# Fitting a helical minibinder to a cupin surface

The surface covered by this binder consisted mostly of loops, with a few residues from β-strands, and offered a mixture of aromatic, aliphatic, polar and charged side chains. It belonged to the target, a cupin type-2 domain-containing protein from Pseudomonadota.

Target sequence: MGFNTGTIETEYAEVTEHWSPRVIADLNGQSVKLAKVQGQLAWHSHRDEDELFLIWKGSLTIEYRDRPHVHLKAGDFHVVPRGVEHNPIAEEECWIVLFEPSQTKHTGDVVTEKTKTLDAQRSHLPA

Starting minibinder, 63 residues: DPELEALAAEIEALERELAVLFRLMQENPGTEIERRARKRMQEVRLRAVAVRREKRRVERALQ

Predicted complex (target, then binder):
Amino acid sequence: MGFNTGTIETEYAEVTEHWSPRVIADLNGQSVKLAKVQGQLAWHSHRDEDELFLIWKGSLTIEYRDRPHVHLKAGDFHVVPRGVEHNPIAEEECWIVLFEPSQTKHTGDVVTEKTKTLDAQRSHLPA
Amino acid sequence: DPELEALAAEIEALERELAVLFRLMQENPGTEIERRARKRMQEVRLRAVAVRREKRRVERALQ
Repeated sequence: MGFNTGTIETEYAEVTEHWSPRVIADLNGQSVKLAKVQGQLAWHSHRDEDELFLIWKGSLTIEYRDRPHVHLKAGDFHVVPRGVEHNPIAEEECWIVLFEPSQTKHTGDVVTEKTKTLDAQRSHLPA
Repeated sequence: DPELEALAAEIEALERELAVLFRLMQENPGTEIERRARKRMQEVRLRAVAVRREKRRVERALQ
């Protein structure tokens, strides 16, 4: 673990794939992650975690099923509450800063957060 | 409008495919199945946006 200082643009230079978050800091049991995204992620929810989206570059729409969609541009932020199903969509490449609990580190690798079991996700996933 | 209905149906189908691919990826960590699902998911993600963009274009033309 290095010093608590960095440059977000420099850290984005190391993000080479879409939808592959890079952890740049940990604090208070939470991680700050950078991602580049384009396209639609999928409808999903996080049972135990609120998730902050801060837009660094580009635009992101977050669709909800039972409330108004949220349209975010660079400089905007939005917190998706735990347990709420949502669908992030970026029509053009969007650079997102994510702030969320570090609990997914229990899988032993932040890049392997994709390995959450079906059980961990089934209570919040649509049919 | 039949064109709008067809585009909406395509978006729904792509969303169903994403859900299936996501589940397949989660159930098969560290395997070739996971790698192929991730590759396909990226393709479907971009296709879904393309279809959404086309749908908006058609909607605007009908105004």

All structures were computed, and every effect on binding was a judgement drawn from those predictions rather than a measurement. Each mutant was compared with the parent sequence, meaning the best design up to that point. Substitutions always refer to the binder.

## 1. L18Y

L18Y, in helix 1, was predicted to impair binding. Neither the starting design nor the mutant could be placed reliably on the target, so no contact explained the cost of the larger, aromatic side chain. Leucine stayed.

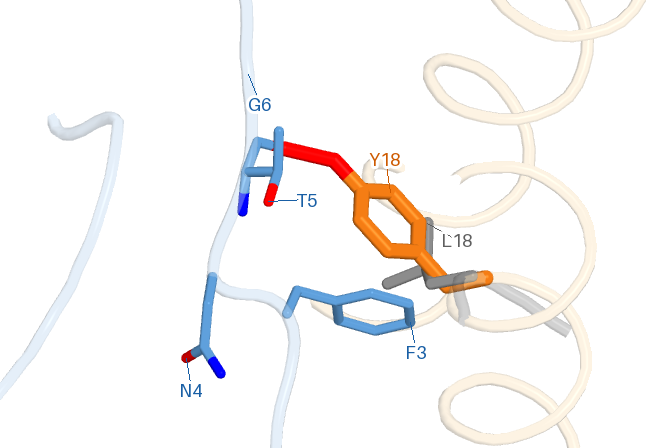
L18Y near target F3, N4 and T5, with the old binder laid onto the new pose, the old side chain gray, the new one orange and target residues blue. Dashes in these pictures mark polar contacts in a single prediction; the discussion ignores those that don't recur across predictions.

## 2. Q26R

Q26R left predicted binding about the same. The binder's position was uncertain with or without this extra positive charge on helix 1, and the substitution was dropped.

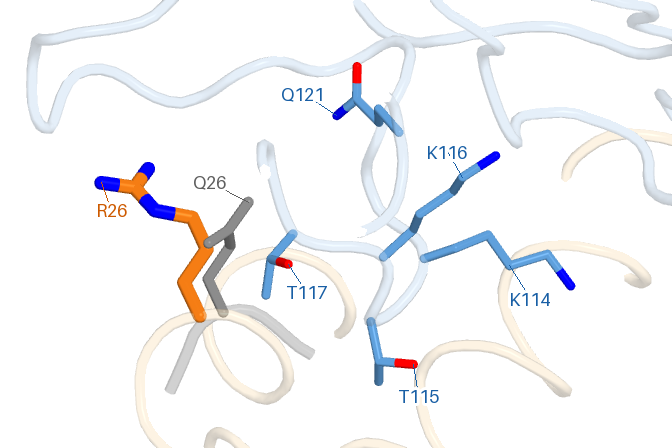
Q26R with target K114, T115, K116 and T117.

## 3. R38K

The modelled interaction was essentially unchanged by R38K. This exchange in helix 2 preserved the positive charge and left the docking unresolved. Arginine was retained.

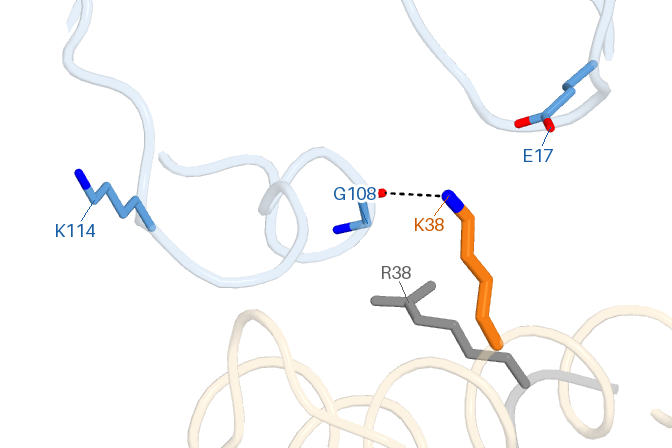
R38K with target E17, G108 and K114.

## 4. E15R

With E15R, a charge reversal in helix 1, the modelled interaction got weaker. Neither version had a dependable pose from which to read a cause, and the parent sequence stood.

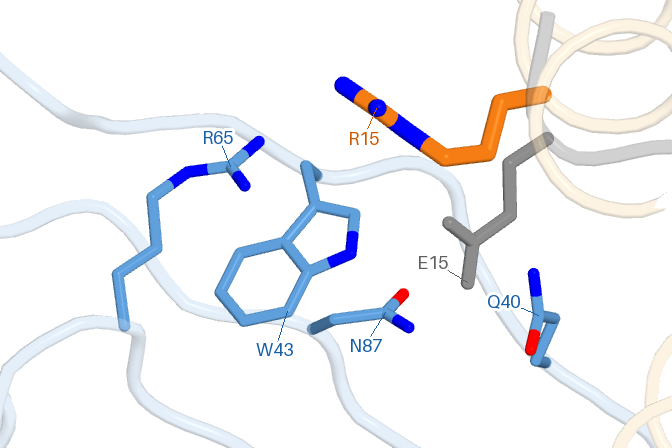
E15R with target Q40, W43, R65 and N87.

## 5. R52Y

R52Y was predicted to diminish binding and was set aside. It traded a flexible, charged side chain on helix 2 for an aromatic ring, but the contacts of both were too uncertain to interpret.

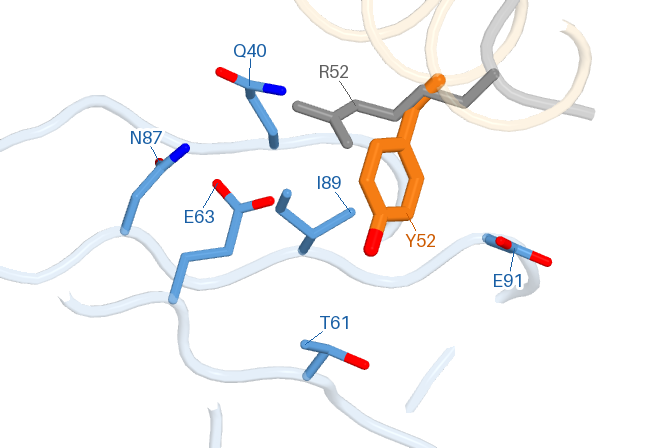
R52Y with target Q40, E63, N87 and I89.

## 6. E15L, Q42N and A48Q

Together, E15L, Q42N and A48Q were predicted to impair binding. Helix 1 lost a negative charge, while helix 2 had one amide shortened and another added. The binder still had no clear placement, and the effects could not be separated. None was kept.

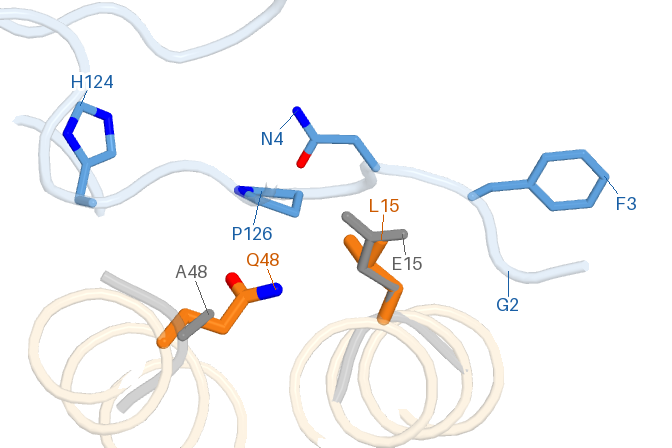
E15L and A48Q with target F3, N4, H124 and P126, the old binder laid onto the new pose.

## 7. A48L

A48L was predicted to improve binding. The previously unsettled binder now took a defined position, with its L48 on helix 2 resting against target Q40. Leucine reaches farther than alanine and probably supplied a nonpolar surface for the glutamine to lie along. This mutant became the parent sequence.

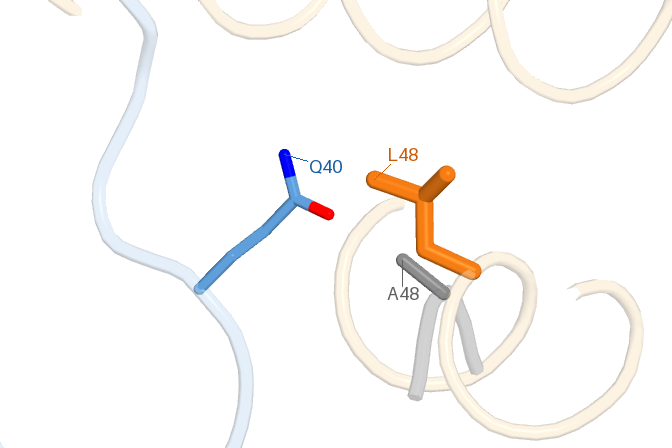
A48L with target Q40.

## 8. Q26E, R47L and L48A

The modelled interaction weakened with Q26E, R47L and L48A, and the defined pose was lost. Binder Q26 and R47 had made no consistent target contact, whereas L48 had lain against target Q40. Undoing A48L was the likeliest cause, given the preceding mutant, though the other substitutions may have contributed. All were discarded.

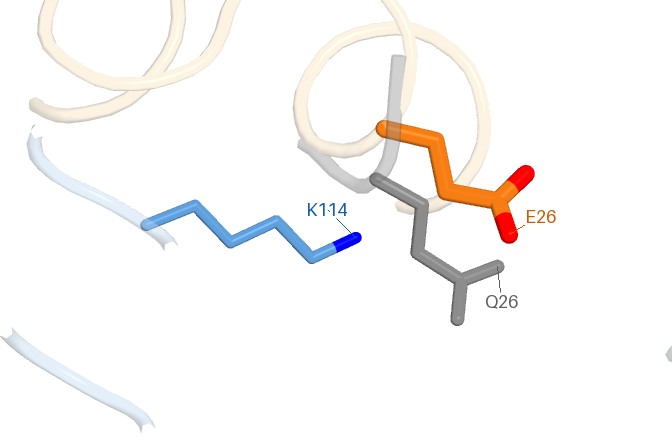
Q26E with target K114, the mutant laid onto the parent's pose.

## 9. R45W

R45W was predicted to impair binding severely. On helix 2, binder R45 had leaned on target W19 and hydrogen-bonded to the backbone of target Q40 and L41. With tryptophan, no reliable pose remained. Its rigid ring probably could not fit against this loop or replace arginine's hydrogen bonds, and it was not kept.

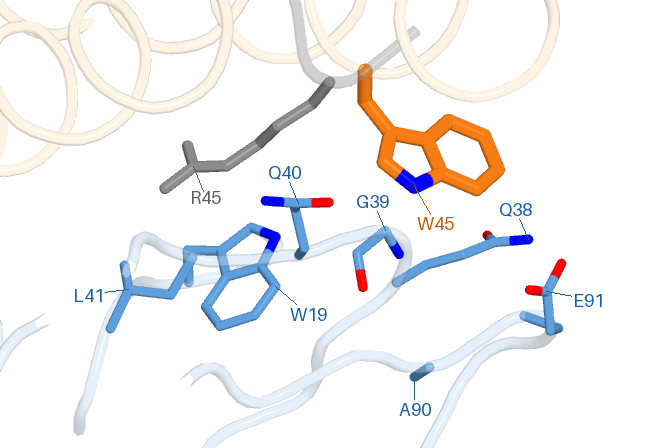
R45W with target W19, Q38, G39, Q40 and L41.

## 10. P29Y, R45Y and R52F

Combining P29Y, R45Y and R52F made the modelled interaction far weaker. In the parent sequence, P29 in the binder's loop had touched target K114, R45 had held the target backbone, and R52 had formed a hydrogen bond with target Q40 and a salt bridge with target E63. The mutant had no dependable placement and was dropped. Its ring at position 45 recalled R45W, but no single substitution could be blamed.

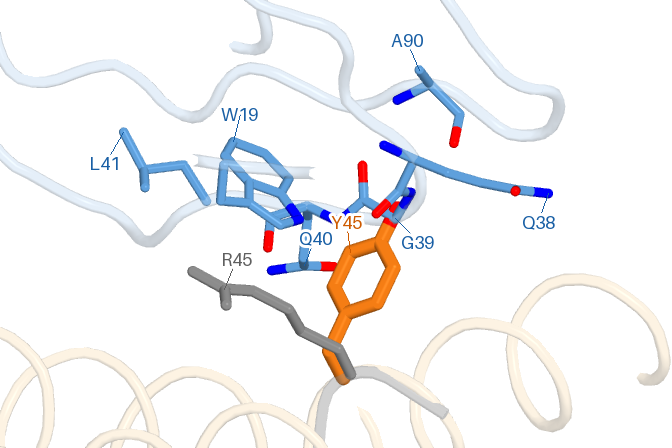
R45Y with target W19, G39, Q40 and L41, the mutant laid onto the parent's pose.

## 11. R45S

R45S was predicted to boost binding and was carried forward. Where arginine had reached target W19, Q40 and L41, serine nestled against target G39 and Q40, hydrogen-bonded to the Q38 backbone and made a main-chain hydrogen bond with the Q40 backbone.

The binder shifted. Its M41 now met target W19 and L41, and its Q42 hydrogen-bonded to target E17. Binder E15 lost its contacts with target W43, but also escaped the like charge of target E63. The small side chain probably let helix 2 settle closer to the loop.

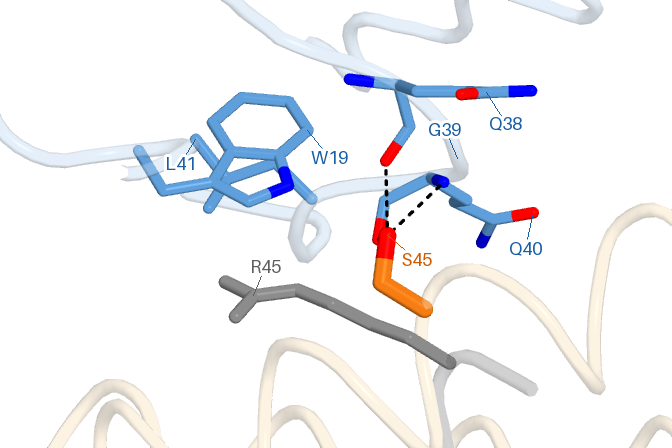
R45S with target W19, Q38, G39, Q40 and L41.

## 12. F22D

F22D weakened the modelled interaction. The phenylalanine on helix 1 had covered target L41, A42 and H44, whereas aspartate reached only A42. A short, charged group likely suited this partly nonpolar patch poorly, since burying a carboxylate strips it of water. Phenylalanine stayed.

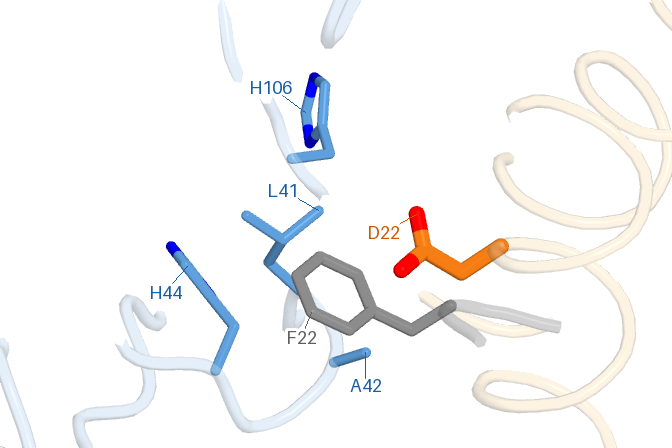
F22D with target L41, A42 and H44.

## 13. L46P

The modelled interaction got stronger with L46P, which entered the parent sequence. Leucine had packed against target Q38, while proline only grazed Q38 and G39. Binder S45 gained contact with target W19, and binder Q42 lost its hydrogen bond to target E17. Proline usually disturbs a helix and may have adjusted the fit of helix 2, but the contacts did not clearly explain the gain.

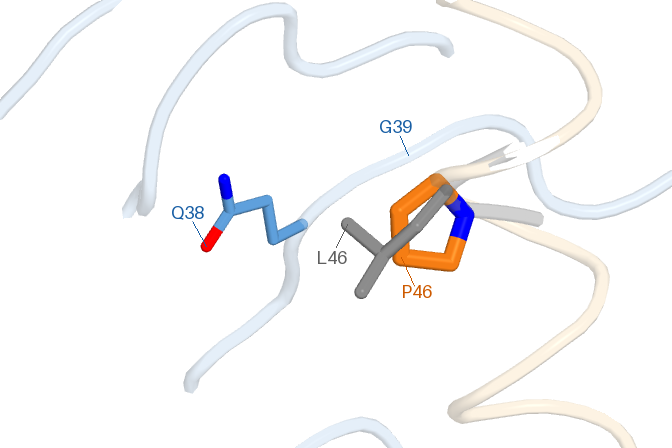
L46P with target Q38 and G39.

## 14. A19Q, V44A and R47L

As a group, A19Q, V44A and R47L were predicted to improve binding, and all were kept. On helix 1, A19 had only brushed target A42, while the longer glutamine hydrogen-bonded to the backbone of target W43. Binder positions 44 and 47 had no persistent target contact before or after.

Binder E15 and L18 lost their respective hydrogen bond and packing with target Q40, and binder S45 lost its bond to the target Q38 backbone. The new glutamine bond plausibly offset these losses, but A19Q was never tested alone.

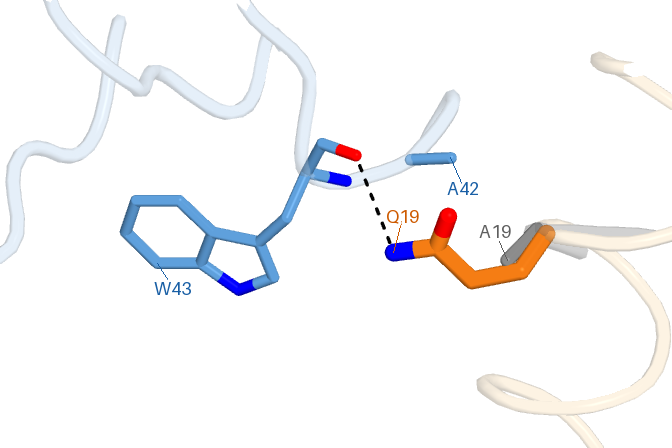
A19Q with target A42 and W43.

## 15. M25H

M25H made little difference to predicted binding and was not adopted. The methionine on helix 1 had scarcely reached target W19, whereas histidine hydrogen-bonded to its backbone. Binder R38 exchanged its own hydrogen bond to W19 for packing, and both it and binder K39 gained salt bridges with target E17. Binder M41 lost contact with target L41. Gains and losses may have cancelled.

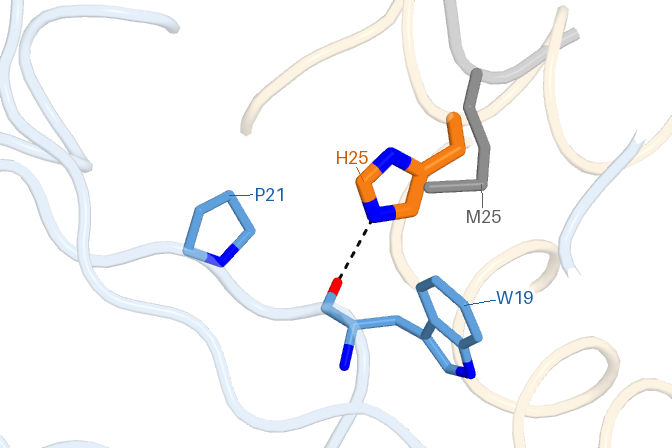
M25H with target W19 and P21.

## 16. S45R

Restoring arginine through S45R was predicted to diminish binding sharply. Serine had fitted against target W19, G39 and Q40 and bonded to the Q40 backbone, but the mutant could not be docked with confidence. Arginine had been tolerated in an earlier parent sequence, so the intervening substitutions may have committed the binder to a close fit with no room for it. Serine remained.

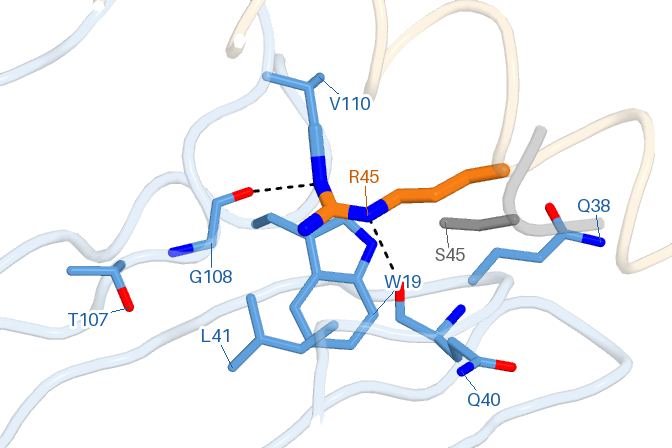
S45R with target W19, Q38, Q40 and L41.

## 17. P29D, Q42S and R52F

With P29D, Q42S and R52F, the modelled interaction became much weaker, and none was retained. Binder position 29 lost its faint contact with target E113 and K114. Position 42 kept its hydrogen bond to the target H18 backbone but no longer packed against that residue. At position 52, a hydrogen bond to target Q40 and a salt bridge with target E63 gave way to a glancing contact with Q40.

The binder also moved, bringing its R38 against target W19. Losing arginine's polar contacts was a plausible cause of the decline, although R52F was not isolated.

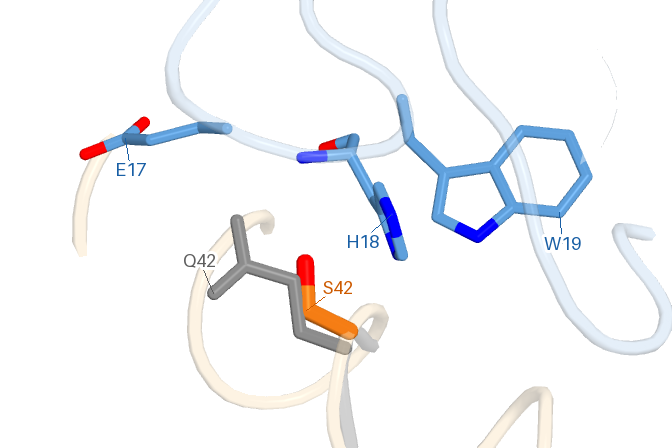
Q42S with target E17, H18 and W19.

## 18. R53K

Predicted binding held roughly steady with R53K. The arginine on helix 2 had formed a salt bridge with target E91, which lysine hardly touched. The bridge may have contributed little, or a nearby positive charge may have sufficed. The parent sequence was unchanged.

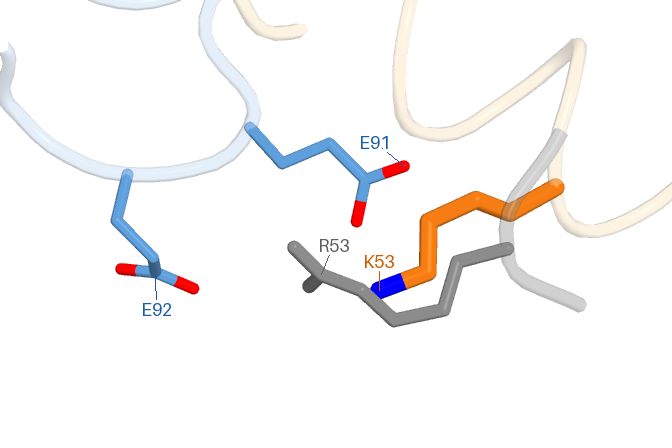
R53K with target E91 and E92.

## What the predictions favored

The best design was mutant 14, which carried A19Q, V44A, R45S, L46P, R47L and A48L. Its interface was modelled with confidence, and its predicted binding was far better than that of the starting design.

Final sequence: DPELEALAAEIEALERELQVLFRLMQENPGTEIERRARKRMQEASPLLVAVRREKRRVERALQ

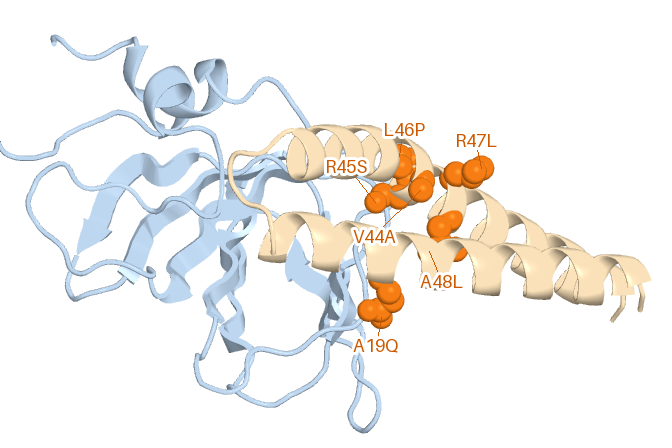
The final complex, with the target pale blue, the binder pale orange and side chains that differ from the start as orange spheres.

The predictions favored a binder whose helix 2 lay close to the target loop around G39 and Q40. At binder position 45, small, polar serine was preferred, and at 48, leucine against target Q40. Binder V49 added packing on target G39, Q40 and E91. Hydrophobic F22 and M41 on the binder covered target W19, L41, A42 and H44 between them.

Long polar side chains completed the modelled interface. Binder Q19, R38 and Q42 bonded to the backbone of target W43, W19 and H18, respectively. Binder R52 engaged target Q40 and E63, while R53 paired with target E91 and tolerated replacement by lysine.

The predictions disfavored tryptophan at position 45, arginine there once the close fit had formed, aspartate at 22 and alanine at 48. Every mutant with an aromatic residue at 52 also fared worse, which argued for keeping arginine opposite target E63.